The starting design is an 82-residue helical minibinder set against a viral target, the conserved conjugative plasmid protein.

Target: MIEDKIYRLIKLLLYTAKEENAEVTPTKFQKIFFLLEKEKGVQLDLDFEPWLFGAYSSKLQDYLYRLIEIGEVDIVEKKEIKDPISDAVIGYVKNYVLVCDFKPEEDEKEIEEFFREWVQKK

Starting binder: SSLEEVKEALEELRDNPGNRKAANEAYEELREELEERGEEEALEDLEKAREDIEGEGYDDQSGQIVILTAMIKALEAAEARQ

Binder helices 2, 3 and 4 gather around a target loop carrying W51, L52 and F53. Binder Y58, in the loop before helix 4, rests on target I81 and V93, while helix 4 runs on to target P84 and I85. All structures and binding outcomes here come from computation, and none from measurement. Each mutant is compared with the incumbent, the best design so far.

## Mutant 1: D60Q

Problem: Does D60Q cost any predicted binding?

Solution: No, it gains. In helix 4, binder D60 hydrogen-bonds to target W51 and leans on target Y56. Glutamine lies against both rings, and binder Q64 takes over hydrogen bonding to W51. A longer, neutral side chain may suit this aromatic patch better than a short acid. This mutant becomes the incumbent.

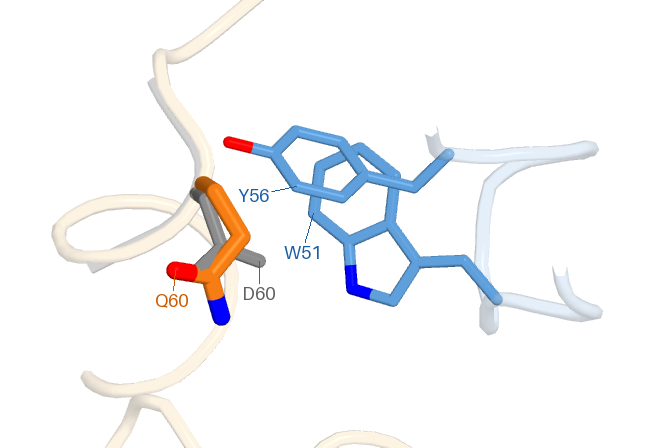
D60Q beside target W51 and Y56, with the old side chain gray, the new one orange and target residues blue. Dashes in these pictures mark polar contacts in a single prediction; some don't hold up in repeat predictions, and the text doesn't count them.

## Mutant 2: I53V

Problem: Does I53V raise predicted binding?

Solution: It doesn't; it lowers it. Either side chain touches target F53 from helix 3, but valine is a carbon shorter and probably fits less snugly. Salt bridges from binder R20 and D59 to target E49 and K94, respectively, also disappear.

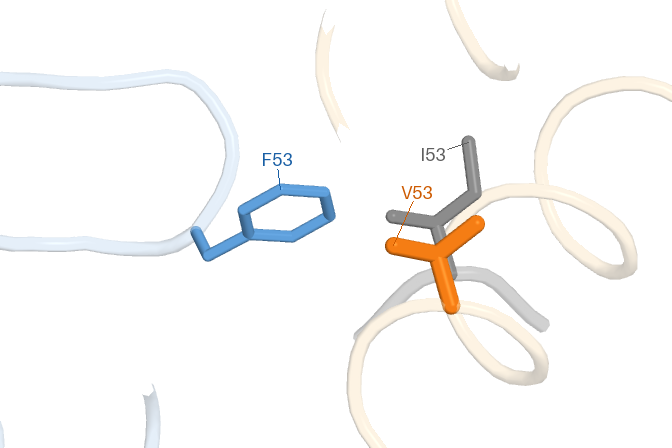
I53V beside target F53.

## Mutant 3: R20K

Problem: Should R20K go into the next round?

Solution: No; it is predicted to undermine binding. From helix 2, the incumbent's R20 lies against target W51 and Y56, forms a salt bridge with E49 and hydrogen-bonds to S58. Lysine keeps only the ring contacts, suggesting that arginine's broad, branched tip matters beyond its charge.

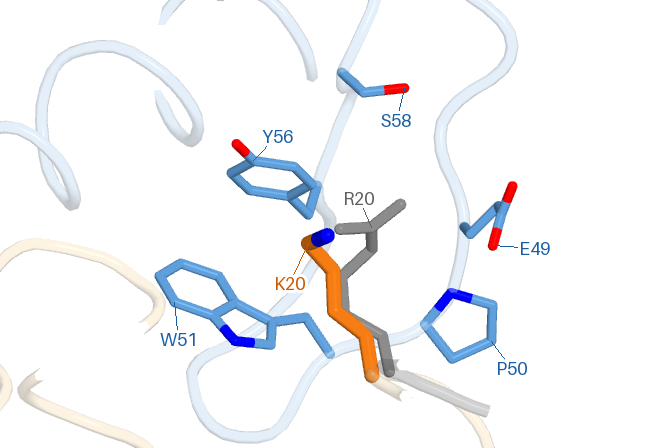
R20K with target E49, P50, W51, Y56 and S58.

## Mutant 4: I53L

Problem: Is I53L a predicted gain, loss or wash?

Solution: A loss. Leucine still meets target F53, but hydrogen bonds vanish elsewhere, including those from binder N24 to the target L52 backbone and from the binder Y58 backbone to target T27. Leucine matches isoleucine in size, so shape appears to count too.

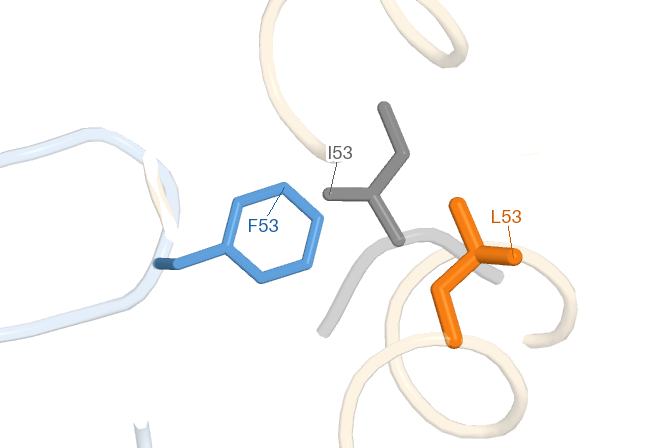
I53L beside target F53.

## Mutant 5: R14Q

Problem: Is modelled binding tighter or looser after R14Q?

Solution: Much looser. The incumbent's R14, in helix 1, forms a salt bridge with target D83, whereas neutral glutamine makes no lasting contact. Binder R20 also lets go of target E49, Y56 and S58, so the disturbance seems to spread.

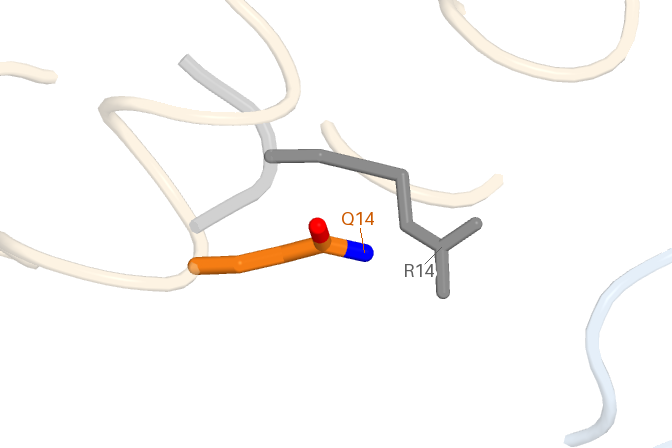
R14Q, with the old binder laid onto the new pose and no target residue near enough to draw.

## Mutant 6: S62T

Problem: Does S62T cost any predicted binding?

Solution: Yes, a great deal. Binder S62, in helix 4, touches target I81. Threonine keeps that contact, reaches target I90 and hydrogen-bonds to its backbone, while binder R20 loses its bond to target S58. These contacts do not explain so large a loss.

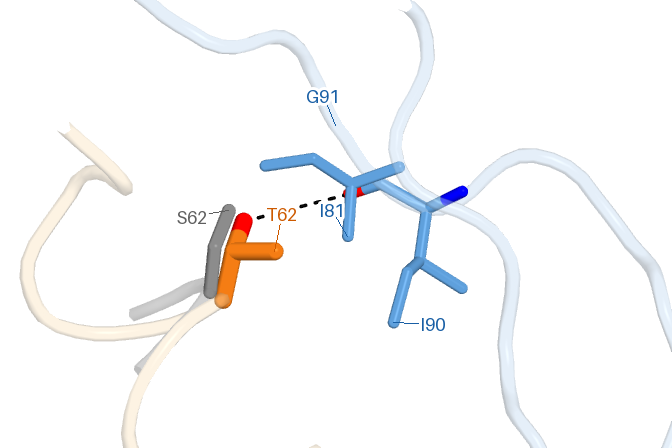
S62T with target I81, I90 and G91.

## Mutant 7: S62I

Problem: Does S62I improve predicted binding?

Solution: It doesn't; it lowers it. Isoleucine likewise adds target I90 to the I81 contact. Both replacements for serine branch close to the backbone, which may be awkward in this helix whether the side chain is polar or hydrophobic.

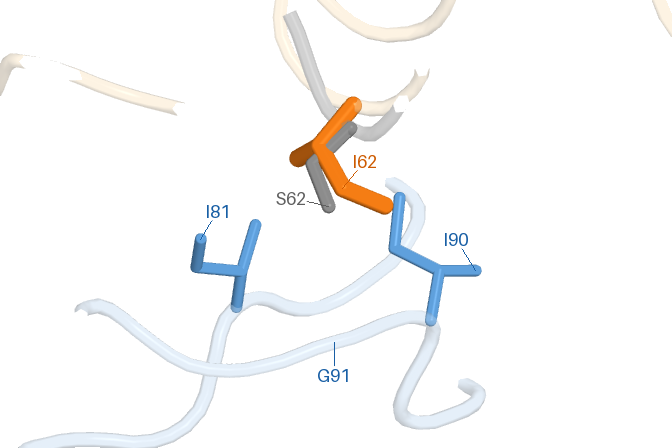
S62I with target I81, I90 and G91.

## Mutant 8: Q60G

Problem: Should Q60G be carried forward?

Solution: No; modelled binding weakens. Binder Q60 covers target W51 and Y56, but glycine only grazes W51, and binder R20 loses its salt bridge to target E49. Removing the side chain probably leaves the rings exposed and makes the helix less stable.

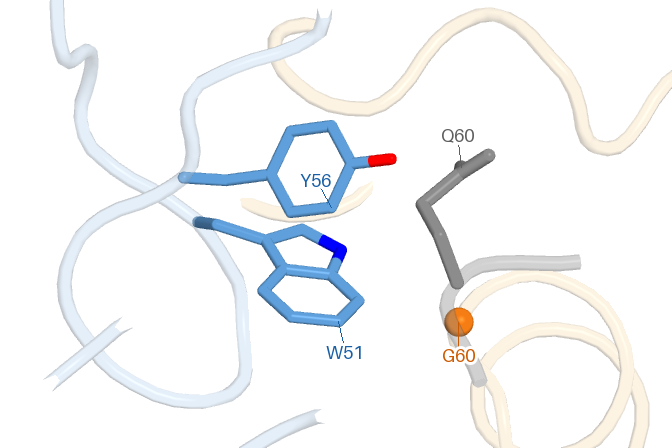
Q60G beside target W51 and Y56.

## Mutant 9: R14K

Problem: What is the prediction for R14K: gain, loss or wash?

Solution: A large loss. Lysine keeps the positive charge, yet the salt bridge to target D83 disappears, and binder R20 loses contacts just as with R14Q. Arginine's reach and hydrogen-bonding geometry seem to be what both replacements lack.

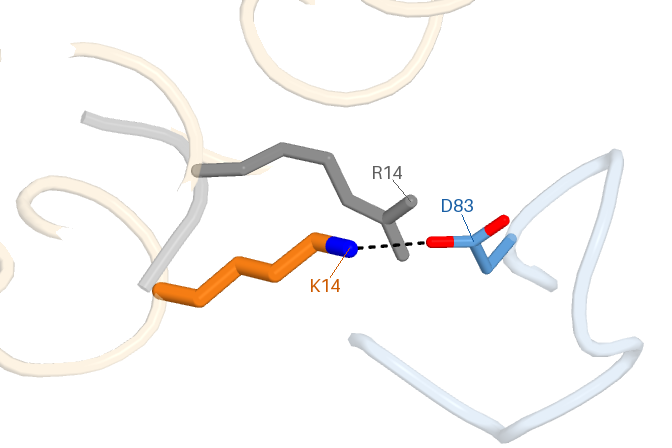
R14K near target D83, with the old binder laid onto the new pose.

## Mutant 10: G57D

Problem: Does G57D make predicted binding tighter or looser?

Solution: Much looser. Binder G57 sits in a loop, just brushing target T25, P26 and T27. The mutant has no reliable modelled placement, so its contacts are unknown. Aspartate may crowd the site, or the loop may need glycine's backbone freedom.

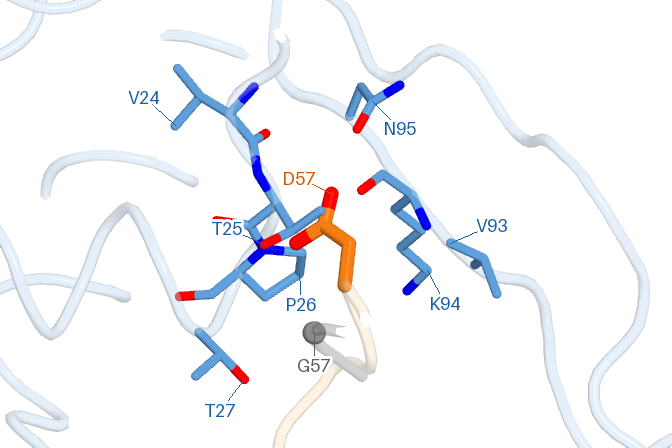
G57D laid onto the earlier design's pose, with target V24 through T27 and V93 through N95.

## Mutant 11: T69R

Problem: Does T69R cost any predicted binding?

Solution: No, it brings a large gain. Binder T69, in helix 4, rests on target P84 and I85. Arginine keeps both and extends to form a salt bridge with target D83, while binder V66 and I72 settle onto P84 and I85, respectively. A long stem with a positive tip appears well matched to a hydrophobic patch beside an acid. The incumbent is now D60Q/T69R.

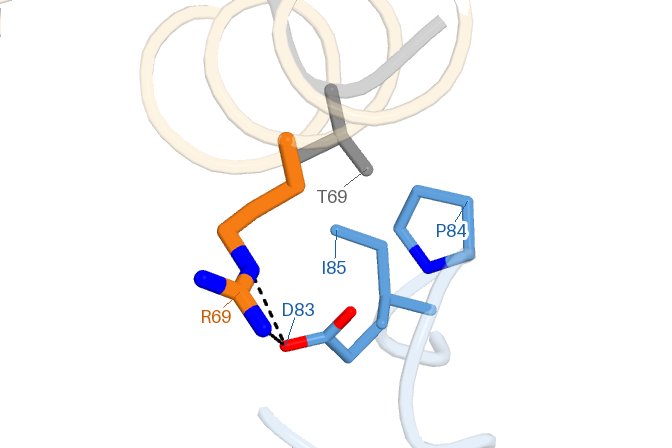
T69R with target D83, P84 and I85.

## Mutant 12: I67M

Problem: Does I67M raise predicted binding?

Solution: It doesn't; binding falls. Methionine touches target L52 and F53 from helix 4, as isoleucine does, but binder N24 loses its hydrogen bonds to the target P50 and L52 backbone. The more flexible side chain may seat this loop less firmly.

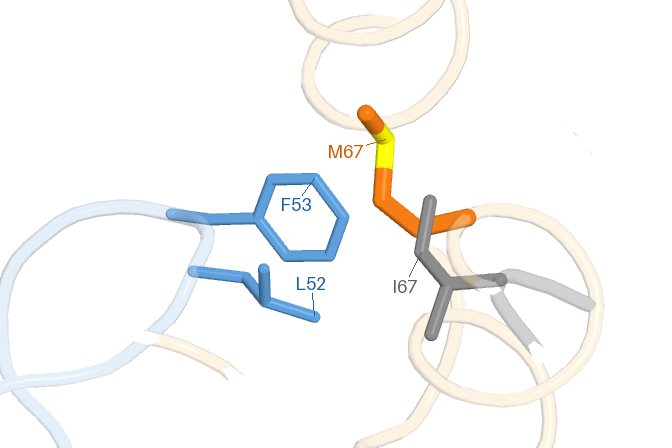
I67M beside target L52 and F53.

## Mutant 13: L30V

Problem: Should L30V go into the next round?

Solution: Yes; it is predicted to boost binding. Neither side chain at this helix 2 position holds a contact with the target, and binder R20 and N24 actually shed some. The contacts offer no explanation, though packing within the binder may shift. The incumbent becomes L30V/D60Q/T69R.

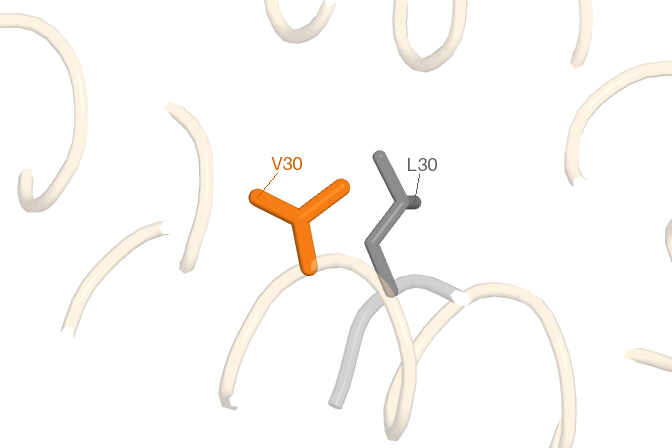
L30V, with no target residue near enough to draw.

## Mutant 14: I53K

Problem: Is I53K a computed gain, loss or wash?

Solution: A large loss. Where binder I53 sits against target F53, lysine yields no trustworthy model of the complex. Placing a charge in this hydrophobic contact is probably costly, and even valine and leucine fall short of isoleucine here.

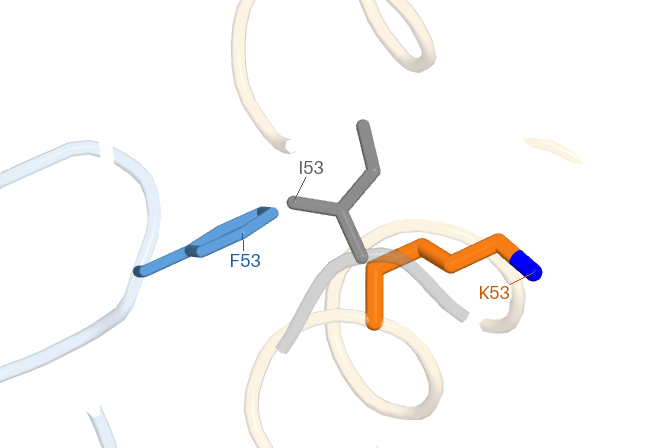
I53K beside target F53.

## Mutant 15: Y58W

Problem: Is predicted binding tighter or looser after Y58W?

Solution: Much looser. Tryptophan preserves binder Y58's contacts with target I81 and V93 and its backbone hydrogen bond to target T27. The larger ring may fit poorly, but the contacts themselves reveal no cause.

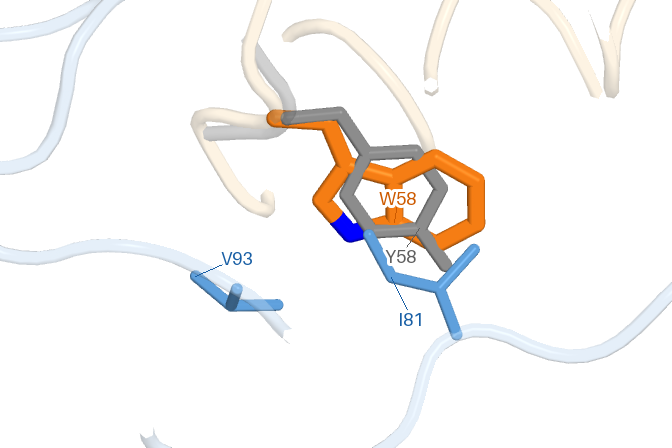
Y58W beside target I81 and V93.

## Mutant 16: A42L

Problem: Does A42L cost any predicted binding?

Solution: No cost; binding holds at about the same level. Neither alanine nor leucine at this helix 3 position engages the target, so the extra bulk seems harmless. The incumbent stays.

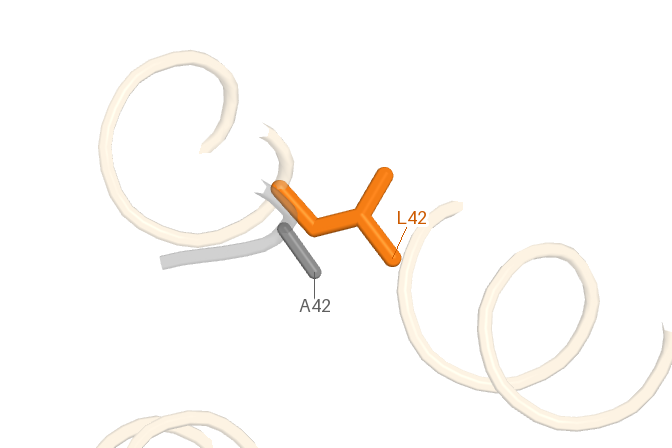
A42L, with no target residue near enough to draw.

## Mutant 17: I72F

Problem: Does I72F strengthen predicted binding?

Solution: It doesn't; it weakens it. Binder I72, in helix 4, nestles against target I85, which phenylalanine only skims. The rigid ring is larger but apparently cannot settle into the same position.

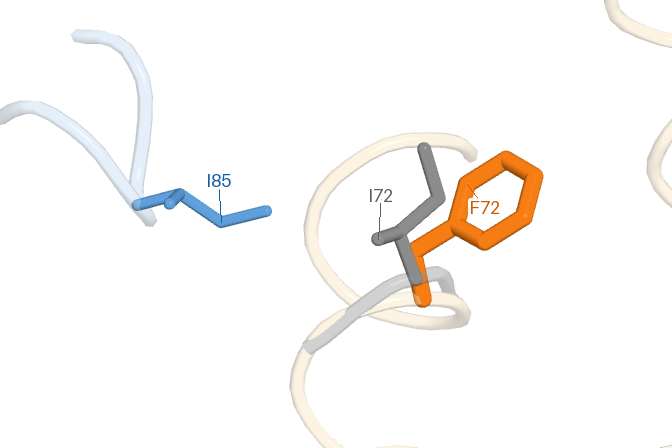
I72F beside target I85.

## Mutant 18: A70S

Problem: Should A70S be carried forward?

Solution: It is optional; predicted binding hardly changes. Alanine and serine both make only glancing contact with target P84 from helix 4, and the hydroxyl finds no new target partner. The incumbent keeps alanine.

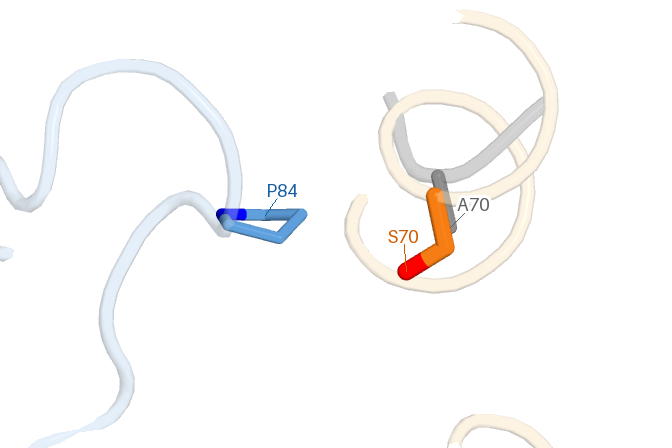
A70S beside target P84.

## Mutant 19: R69Q

Problem: Is R69Q a predicted gain, loss or wash?

Solution: A large loss. Glutamine still lies against target D83, P84 and I85, but a neutral hydrogen bond replaces the salt bridge to D83. Binder K73 also loses its hydrogen bond to the target P84 backbone. Together with T69R, this suggests that the charge pairing supplies much of arginine's advantage.

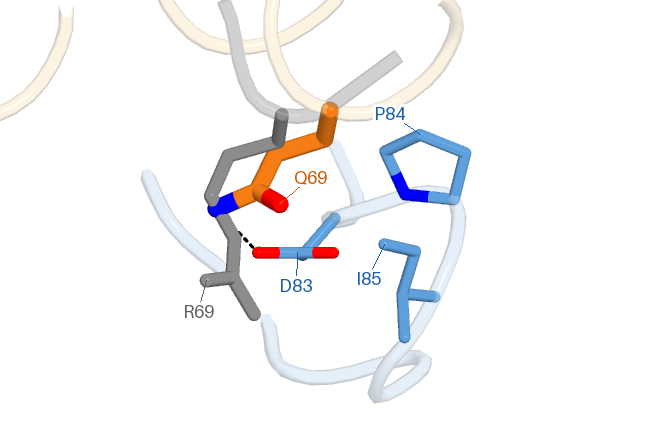
R69Q with target D83, P84 and I85.

## What the target wants

The best design is L30V/D60Q/T69R, with far better predicted binding than the start and a confidently modelled interface.

Final binder: SSLEEVKEALEELRDNPGNRKAANEAYEEVREELEERGEEEALEDLEKAREDIEGEGYDQQSGQIVILRAMIKALEAAEARQ

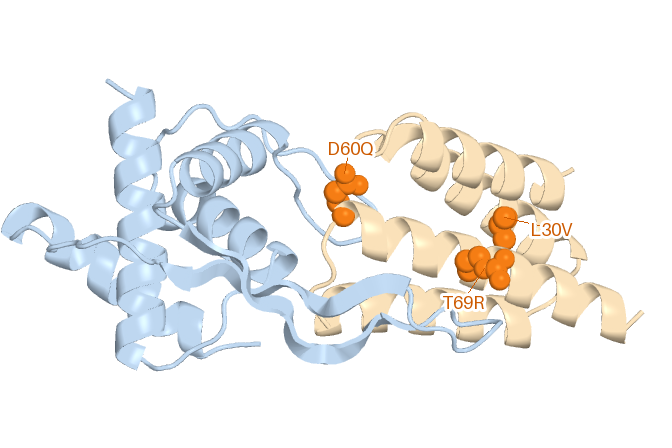
The whole final complex, with the target pale blue, the binder pale orange and side chains that differ from the start as orange spheres.

Around target W51 and Y56, the predictions favor glutamine at binder position 60 and arginine at 20, which also pairs with target E49. Against target F53, they favor isoleucine at binder positions 53 and 67. Binder Y58 suits target I81 and V93, with glycine preceding it at 57.

At target D83, P84 and I85, they favor arginine at binder position 69 for the salt bridge and isoleucine at 72 for hydrophobic contact. Arginine at 14 and serine at 62 outperform their tested replacements, although neither holds a steady target contact in the final model. Valine at 30 helps for unclear reasons, while 42 and 70 tolerate the swaps tried.

The predictions argue against lysine or glutamine in place of the arginines where these were tried, a charge at binder positions 53 or 57, branching near the backbone at 62, and larger rings at 58 or 72. Across this surface, they favor side chains of matching shape and well-placed charge over added bulk.